# Redesigning a nanobody against a bacterial VRR-NUC domain

A tyrosine on a strand of the target, a bacterial VRR-NUC domain-containing protein, is where two loops of the starting nanobody meet. These loops, CDR1 and CDR3, also reach helices that carry several basic side chains.

Target sequence: MLESKIEAKVTEYAKKQGLLVYKFTSPNNKGVPDRIFIYKGNVFFIEFKSARGRFSKLQKFTIEQIKNNSIAVYTVRNVQHGIRIIKNYVDREKLY

Starting nanobody (VHH): QVQLVESGGGLVQAGGSLKVSCAASGRDFDNFTMAWFRQAPGKEREFVSGINWVGSTLYADSVKGRFTISRDNTKNTVSLQMDSLKPEDTAVYYCAALEGPPRIPTNPNEYDYWGQGTQVTVSS

Backbone model:
Amino acid sequence: MLESKIEAKVTEYAKKQGLLVYKFTSPNNKGVPDRIFIYKGNVFFIEFKSARGRFSKLQKFTIEQIKNNSIAVYTVRNVQHGIRIIKNYVDREKLY
Amino acid sequence: QVQLVESGGGLVQAGGSLKVSCAASGRDFDNFTMAWFRQAPGKEREFVSGINWVGSTLYADSVKGRFTISRDNTKNTVSLQMDSLKPEDTAVYYCAALEGPPRIPTNPNEYDYWGQGTQVTVSS
């Protein structure tokens, strides 16, 4: 499945569930993840890739820096995986 | 696509120590909550300990002070050091993973991925 189709389907699902979803860009860093997701005090990123899509060195470094600051970055290569992540943020049965 | 493999189980005398480990493959687990559950024959799977990806830990009351959970994100492993073991700790120990917010659920139904388990037997 094309990367753009995976992105569109996951984004559509997330918006229907009430998440804020924006395309994420940084003029000075092309390695930033594709989309930022915001839901009830949670902020996370998803980088969409085709099944065999590779990361540039800049993407790898940028993603590592974000994760090292305790912000989640998920790599999503299929629609089912992306939807599972969204469900795990929306499901209110979890303890903490 | 994510696979969890437990190791390190075995037979140990009461009062002894054992370390179980869980190796994750398929993806790195930087944004996973990792947990240990255990199941004795005829009983339901129960929460033992968990560690999320922001450094928080949680222990069941029955193991506090005796068990220590740790993770190594460079090796994609989570470990449970079990000290002062009792016969009541005898069970199959399961590794579980949740990809999502940094919560540590105690309900096994909230976890996405499971290992096959490793047997821990504590003799009197």

Numbering is sequential along each chain and follows no antibody scheme. Every structure and effect reported here is a computed prediction, with nothing measured.

At the start, binder Asn31 and Gly100 both contact that tyrosine, Tyr74. Binder Leu98, Glu99, Pro101 and Asp112 gather around target Asn88 on a helix, while Trp53 in CDR2 rests on target loop residues Ser70 and Ala72.

## Trial 1: positions 100 and 103

Predicted binding, given glycine 100 to aspartate and arginine 103 to leucine, drops sharply. In the starting CDR3, Gly100 hydrogen-bonds through its backbone to target Tyr74, and Arg103 has no stable partner. The variant cannot be placed reliably on the target. There may be no room for a side chain at 100, although the two substitutions are not separated here. The starting design stays.

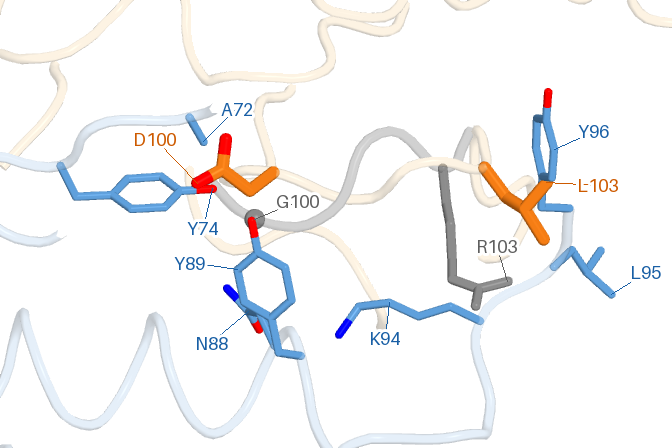
Glycine 100 to aspartate and arginine 103 to leucine laid onto the earlier pose, with old side chains gray, new ones orange, and target residues including Tyr74, Asn88 and Tyr89 blue. Throughout, dashed lines are the polar contacts of just the one model drawn; the discussion ignores those that don't recur across predictions.

## Trial 2: positions 31 and 112

With asparagine 31 to glycine and aspartate 112 to serine, the modelled affinity falls steeply. Asn31 in CDR1 lies against target Ala72 and Tyr74 and hydrogen-bonds to the Val73 backbone. Asp112 in CDR3 touches target Arg84 and hydrogen-bonds to Asn88. No trustworthy pose emerges for the variant, perhaps because trimming both side chains loosens two loops at once. Neither substitution is kept.

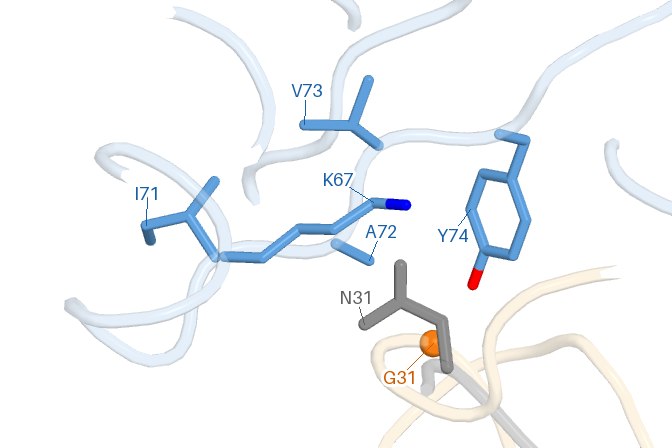
Asparagine 31 to glycine, with target Ala72, Val73 and Tyr74.

## Trial 3: positions 31 and 103

Basically, changing asparagine 31 to tyrosine and arginine 103 to aspartate pushes predicted binding upward. Binder Tyr31 keeps the hydrogen bond to the target's Val73 backbone and extends its packing from Ala72 and Tyr74 to Lys67 and Val73. Binder Asp103 forms a salt bridge with target Arg92, where the arginine had no lasting contact. Binder Pro101 also reaches Arg92, while binder Asp28 loses its salt bridge to target Lys67.

Both the broad ring and the complementary charge plausibly help, so neither gets sole credit. This becomes the best design so far.

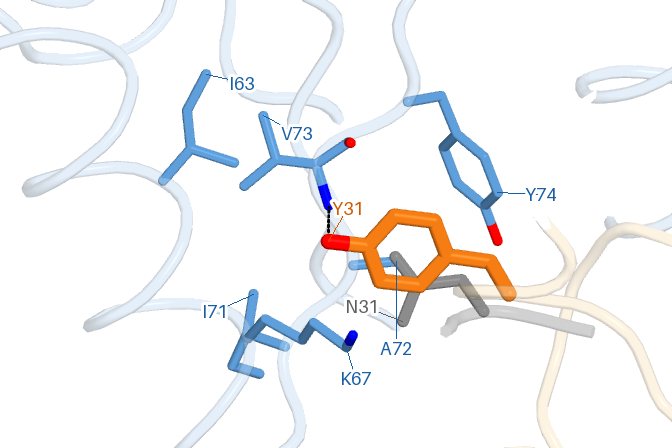
Asparagine 31 to tyrosine, with target Lys67, Ala72, Val73 and Tyr74.

## Trial 4: position 31

Bottom line on tyrosine 31 to aspartate: much poorer predicted binding. The aspartate pairs with target Lys67 and still touches Tyr74, but gives up the ring's other packing and the hydrogen bond to Val73. Binder Asp30 meanwhile loses its hold on Lys67, so the new salt bridge seems merely to replace an existing one. Tyr31 stays.

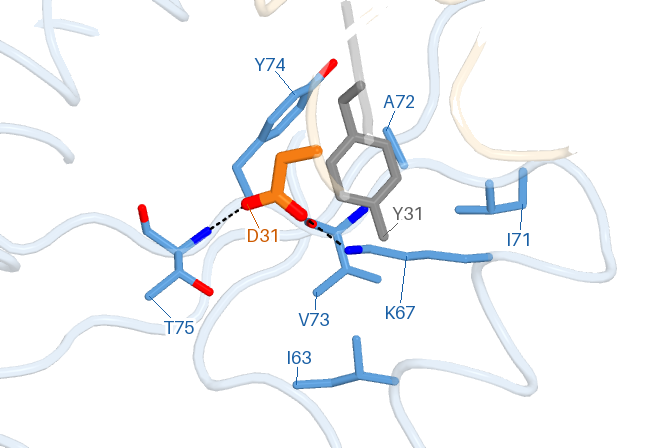
Tyrosine 31 to aspartate, with target Lys67, Val73 and Tyr74.

## Trial 5: positions 31 and 53

The variant with tyrosine 31 to phenylalanine and tryptophan 53 to leucine is predicted to perform far worse than the best design so far. Binder Trp53 covers target Ser70, Ile71 and Ala72, next to the patch under Tyr31. Leucine offers less surface and phenylalanine lacks the hydroxyl. Either loss could matter, and there is no dependable pose to tell them apart. Both substitutions are dropped.

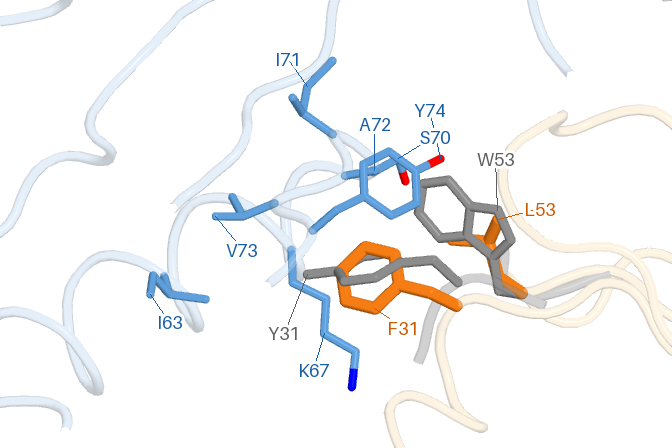
Tyrosine 31 to phenylalanine and tryptophan 53 to leucine laid onto the earlier pose, with target Lys67, Ser70, Ala72 and Tyr74.

## Trial 6: positions 98 and 105

Computed binding, given leucine 98 to arginine and proline 105 to glycine, rises. In CDR3, Arg98 leans on target Asn88 just as leucine does, and neither residue at 105 holds a steady contact. The contacts therefore do not explain the gain, though glycine may let the loop settle differently. Both substitutions are carried forward.

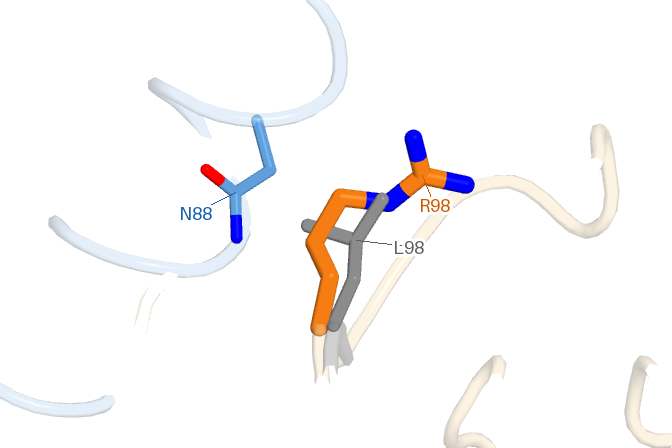
Leucine 98 to arginine, with target Asn88.

## Trial 7: position 100

With glycine 100 to histidine, the predicted affinity falls a long way. Binder Gly100 makes a backbone hydrogen bond to target Tyr74, whereas the histidine variant has no convincing placement. This substitution stands alone and agrees with the aspartate in trial 1. The position probably needs either glycine's small size or its unusual freedom of backbone angles. Glycine stays.

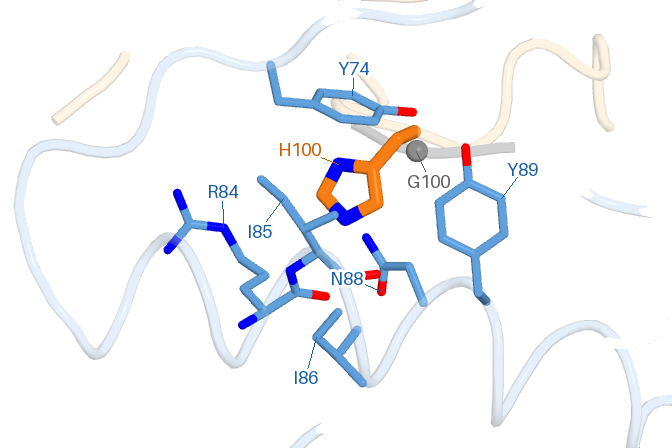
Glycine 100 to histidine, with target Tyr74, Ile85, Asn88 and Tyr89.

## Trial 8: position 110

Changing glutamate 110 to serine pushes modelled binding upward. The CDR3 glutamate only grazes target Tyr96, while serine settles against Lys94 and Leu95. Binder Arg98 now hydrogen-bonds to both the side chain and backbone of target Asn88 and touches Leu95, although binder Asp103 loses packing against Arg92. The smaller residue appears to let CDR3 fit more closely around the end of the helix. This is now the best design so far.

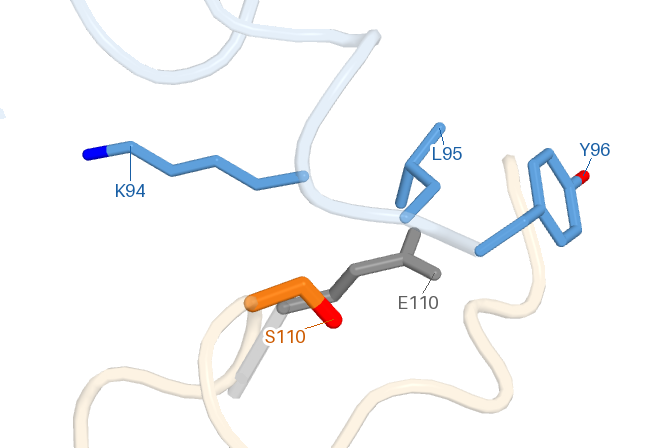
Glutamate 110 to serine, with target Lys94, Leu95 and Tyr96.

## Trial 9: positions 54 and 98

Bottom line on valine 54 to alanine and arginine 98 to proline: far poorer computed binding. Val54 in CDR2 touches target Ser70, and binder Arg98 engages Asn88 and Leu95. The variant's position on the target is uncertain. Proline cannot supply arginine's hydrogen bonds and may distort the base of CDR3, but the smaller residue at 54 could also contribute. Neither is kept.

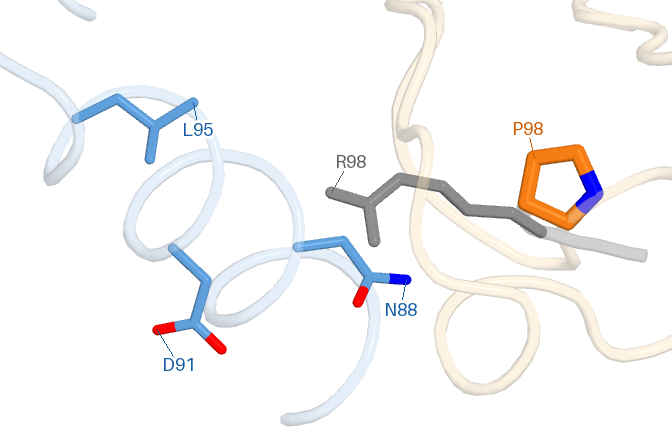
Arginine 98 to proline, with target Asn88, Asp91 and Leu95.

## Trial 10: position 106

The threonine 106 to tyrosine variant is predicted to perform on par with the best design so far. Both CDR3 residues make a main-chain hydrogen bond with the backbone of target Leu95. The ring adds packing against target Tyr96 for no clear benefit, suggesting that the backbone does the useful work here. Threonine stays.

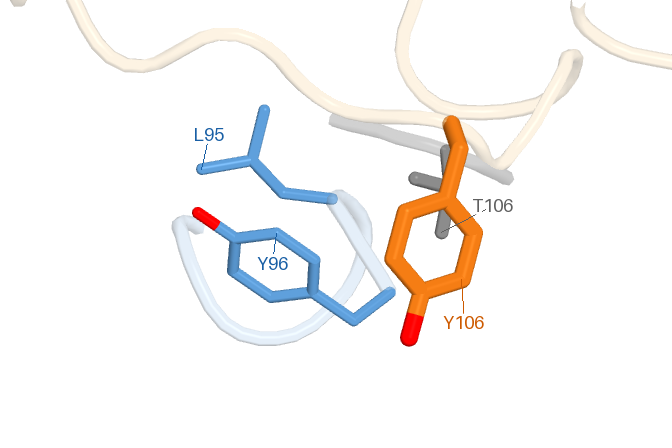
Threonine 106 to tyrosine, with target Leu95 and Tyr96.

## Trial 11: positions 99 and 112

Expected binding, given glutamate 99 to leucine and aspartate 112 to leucine, drops heavily. Binder Leu99 still lies against target Tyr74 and Ile85 but lacks the glutamate's hydrogen bonds to His81 and Asn88. Binder Leu112 merely touches Asn88, where aspartate hydrogen-bonds to it and pairs with target Arg84.

The pose shifts, binder Arg27 and Arg98 lose their hydrogen bonds, and Arg98 ends up near the like charge of target Arg92. This polar helix face seems to need more than nonpolar packing. Both acidic residues stay.

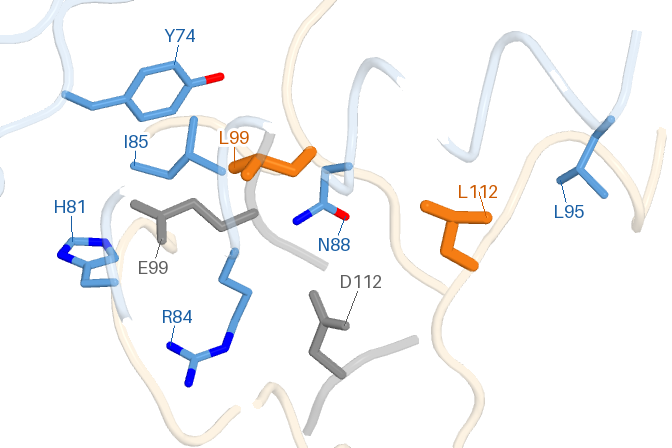
Glutamate 99 to leucine and aspartate 112 to leucine, with target Tyr74, His81, Arg84 and Asn88.

## Trial 12: positions 31 and 106

With tyrosine 31 to aspartate and threonine 106 to methionine, the computed affinity falls. Binder Asp31 again trades broad packing and the Val73 hydrogen bond for a salt bridge to target Lys67, while Met106 preserves the backbone bond to target Leu95. Binder Asp30, Trp53 and Arg98 also lose contacts. Trial 4 makes aspartate the likely cause, though the contacts do not explain the milder fall here. The pair is discarded.

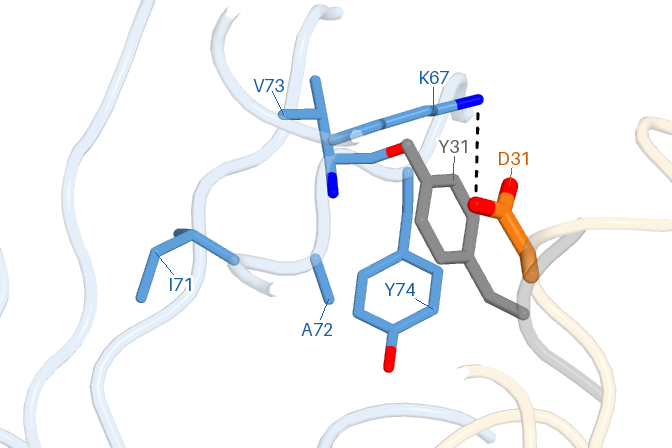
Tyrosine 31 to aspartate, with target Lys67, Ile71 and Tyr74.

## Trial 13: positions 31 and 105

Changing tyrosine 31 to isoleucine and glycine 105 to leucine pushes predicted binding far downward. Binder Ile31 touches target Lys67 and Tyr74 but loses Ala72 and Val73, hydrogen bond included. Leu105, like the glycine, only brushes target Leu95. The pose moves, and binder Arg27, Asp30 and Arg98 shed contacts. A branched side chain may be a poor stand-in for a flat ring, though leucine could also strain CDR3. Neither is kept.

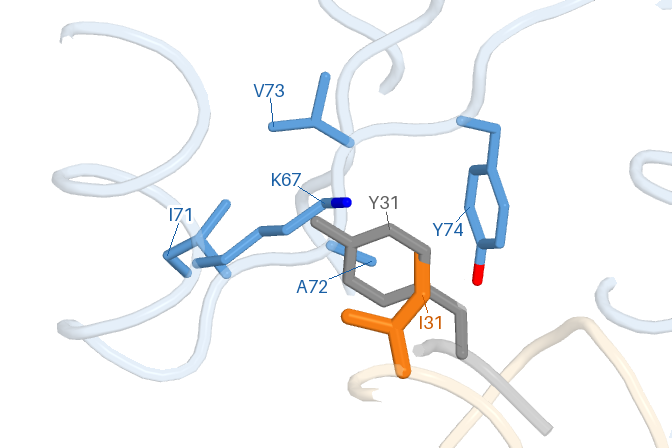
Tyrosine 31 to isoleucine, with target Lys67, Ala72, Val73 and Tyr74.

## Trial 14: positions 31 and 105

Bottom line on tyrosine 31 to asparagine and glycine 105 to proline: poorer modelled binding. Both restore starting residues. Asn31 keeps the hydrogen bond to target Val73 but no longer packs against that residue or Lys67. Binder Pro105, Thr106 and Asn107 gain packing at target Leu95 or Tyr96, yet Asn107 loses its hydrogen bond to Tyr96, and binder Arg27 and Arg98 lose packing. The result fits the earlier gains without isolating either position. Tyr31 and Gly105 stay.

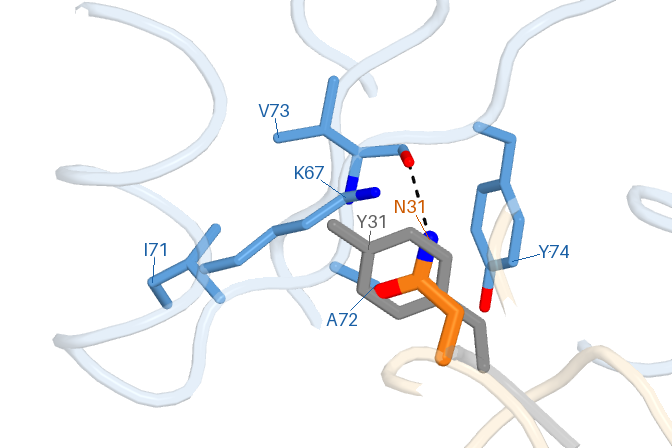
Tyrosine 31 to asparagine, with target Lys67, Ala72, Val73 and Tyr74.

## Trial 15: positions 107 and 112

The variant with asparagine 107 to arginine and aspartate 112 to glutamine is expected to perform worse than the best design so far. Asn107 in CDR3 hydrogen-bonds to the target backbone at Lys94, Leu95 and Tyr96, and arginine retains only the Tyr96 bond. Binder Thr106 and Ser110 also let go of this stretch. Gln112 still hydrogen-bonds to target Asn88 but, being neutral, cannot form the salt bridge with Arg84. Either loss could account for the decline, and both substitutions are dropped.

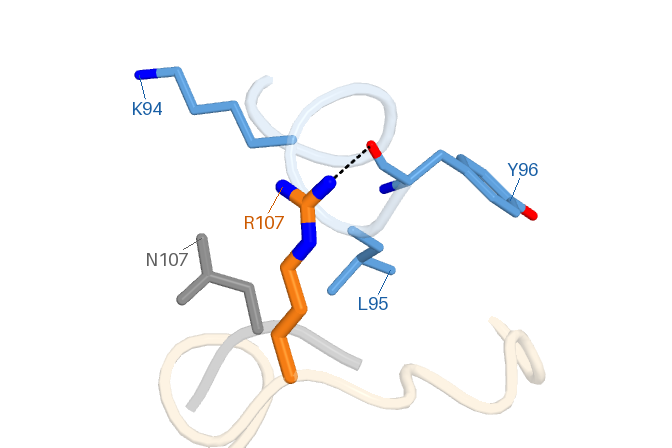
Asparagine 107 to arginine, with target Lys94, Leu95 and Tyr96.

## Trial 16: positions 98 and 104

Predicted binding, given arginine 98 to serine and isoleucine 104 to phenylalanine, drops. Serine hardly reaches target Asn88, to which arginine hydrogen-bonds. Ile104 skims target Tyr96, and phenylalanine finds no consistent partner. Binder Asp103, Thr106 and Asn107 lose contacts with target Lys94 or Leu95. The long arginine may help seat CDR3, though the bulkier residue at 104 could also disturb it. Neither is carried forward.

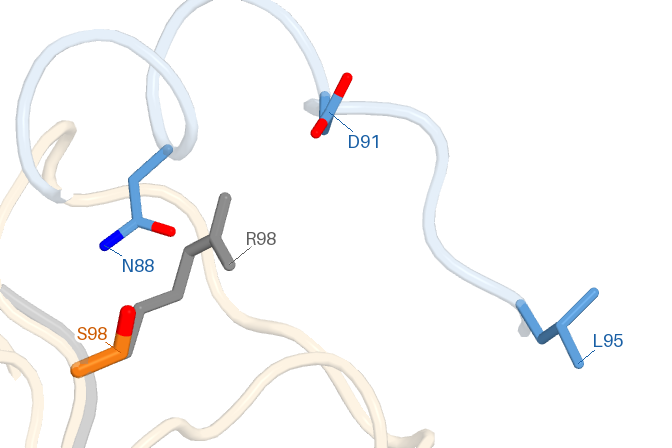
Arginine 98 to serine, with target Asn88, Asp91 and Leu95.

## Trial 17: positions 101 and 112

With proline 101 to valine and aspartate 112 to glutamate, the modelled affinity falls sharply. Valine keeps proline's contacts with target Tyr89 and Arg92 but misses Asn88. Glutamate preserves the salt bridge to target Arg84 and the hydrogen bond to Asn88, while binder Ser110 slips off Lys94. These small changes do not explain so large a fall, although proline's stiffening of the loop may matter. Pro101 and Asp112 stay.

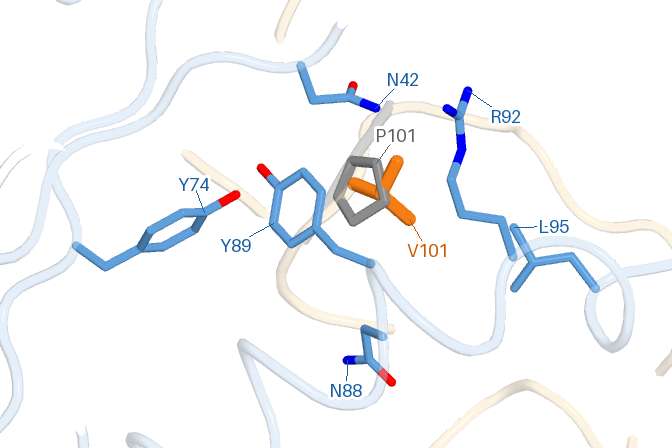
Proline 101 to valine, with target Asn88, Tyr89 and Arg92.

## Trial 18: positions 27 and 110

Basically, changing arginine 27 to asparagine and serine 110 to aspartate pushes computed binding downward. Arg27 in CDR1 lies against target His81 and hydrogen-bonds to it, whereas the shorter asparagine scarcely reaches it. Asp110 gives up target Lys94 and Leu95 for a faint contact with Arg92, and binder Arg98, Asp103 and Thr106 all lose Leu95. Together with trial 8, this suggests that an acid suits position 110 poorly, though the loss at 27 may share the blame. Neither is kept.

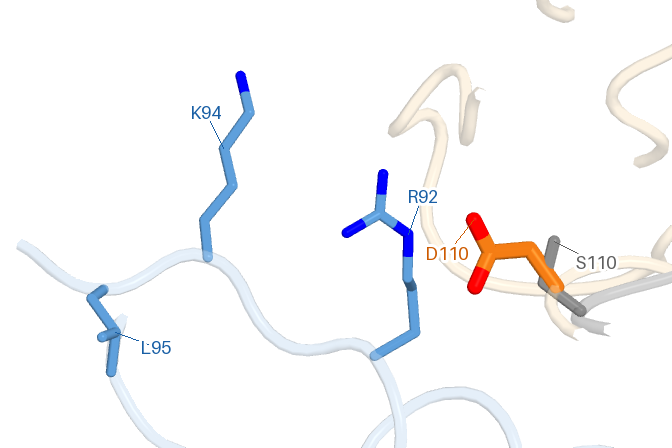
Serine 110 to aspartate, with target Arg92, Lys94 and Leu95.

## The best design overall

The design from trial 8 is the best, with a confidently modelled interface and far better predicted binding than the start. It carries asparagine 31 to tyrosine, leucine 98 to arginine, arginine 103 to aspartate, proline 105 to glycine and glutamate 110 to serine.

Final sequence: QVQLVESGGGLVQAGGSLKVSCAASGRDFDYFTMAWFRQAPGKEREFVSGINWVGSTLYADSVKGRFTISRDNTKNTVSLQMDSLKPEDTAVYYCAAREGPPDIGTNPNSYDYWGQGTQVTVSS

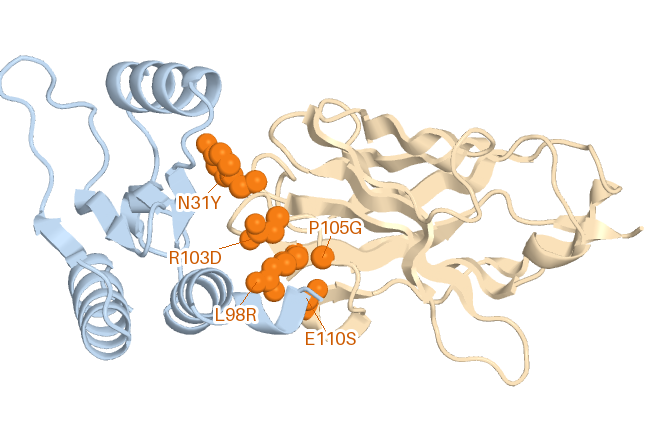
The whole final complex, with the target pale blue, the binder pale orange and the side chains that differ from the start as orange spheres.

## What this target wants from a binder

Over target Lys67 and the stretch from Ser70 to Tyr74, the predictions favor broad aromatic cover: tyrosine at binder position 31, hydrogen-bonded to the strand backbone, with Trp53 alongside. Binder Asp30 already pairs with Lys67, and a second acid at 31 is disfavored. Beside target Tyr74, binder position 100 is best left as glycine.

Along the target helix, they favor polar and charged partners: binder Arg27 and Glu99 for His81, Asp112 for Arg84, Arg98 for Asn88 and Asp103 for Arg92, with Pro101 packed against the helix. At the target's C-terminal end, they favor a small serine at binder position 110 and an asparagine at 107 that bonds to the backbone, while 106 tolerates a larger side chain.

The preferences at 31, 100 and 110 are the best supported, because single substitutions isolate them, and the rest are inferred from contacts and paired changes. Overall, the predictions argue against a side chain at 100, acids at 31 or 110, replacing Pro101, shortening Arg98, and exchanging the acids at 99 and 112 for nonpolar residues.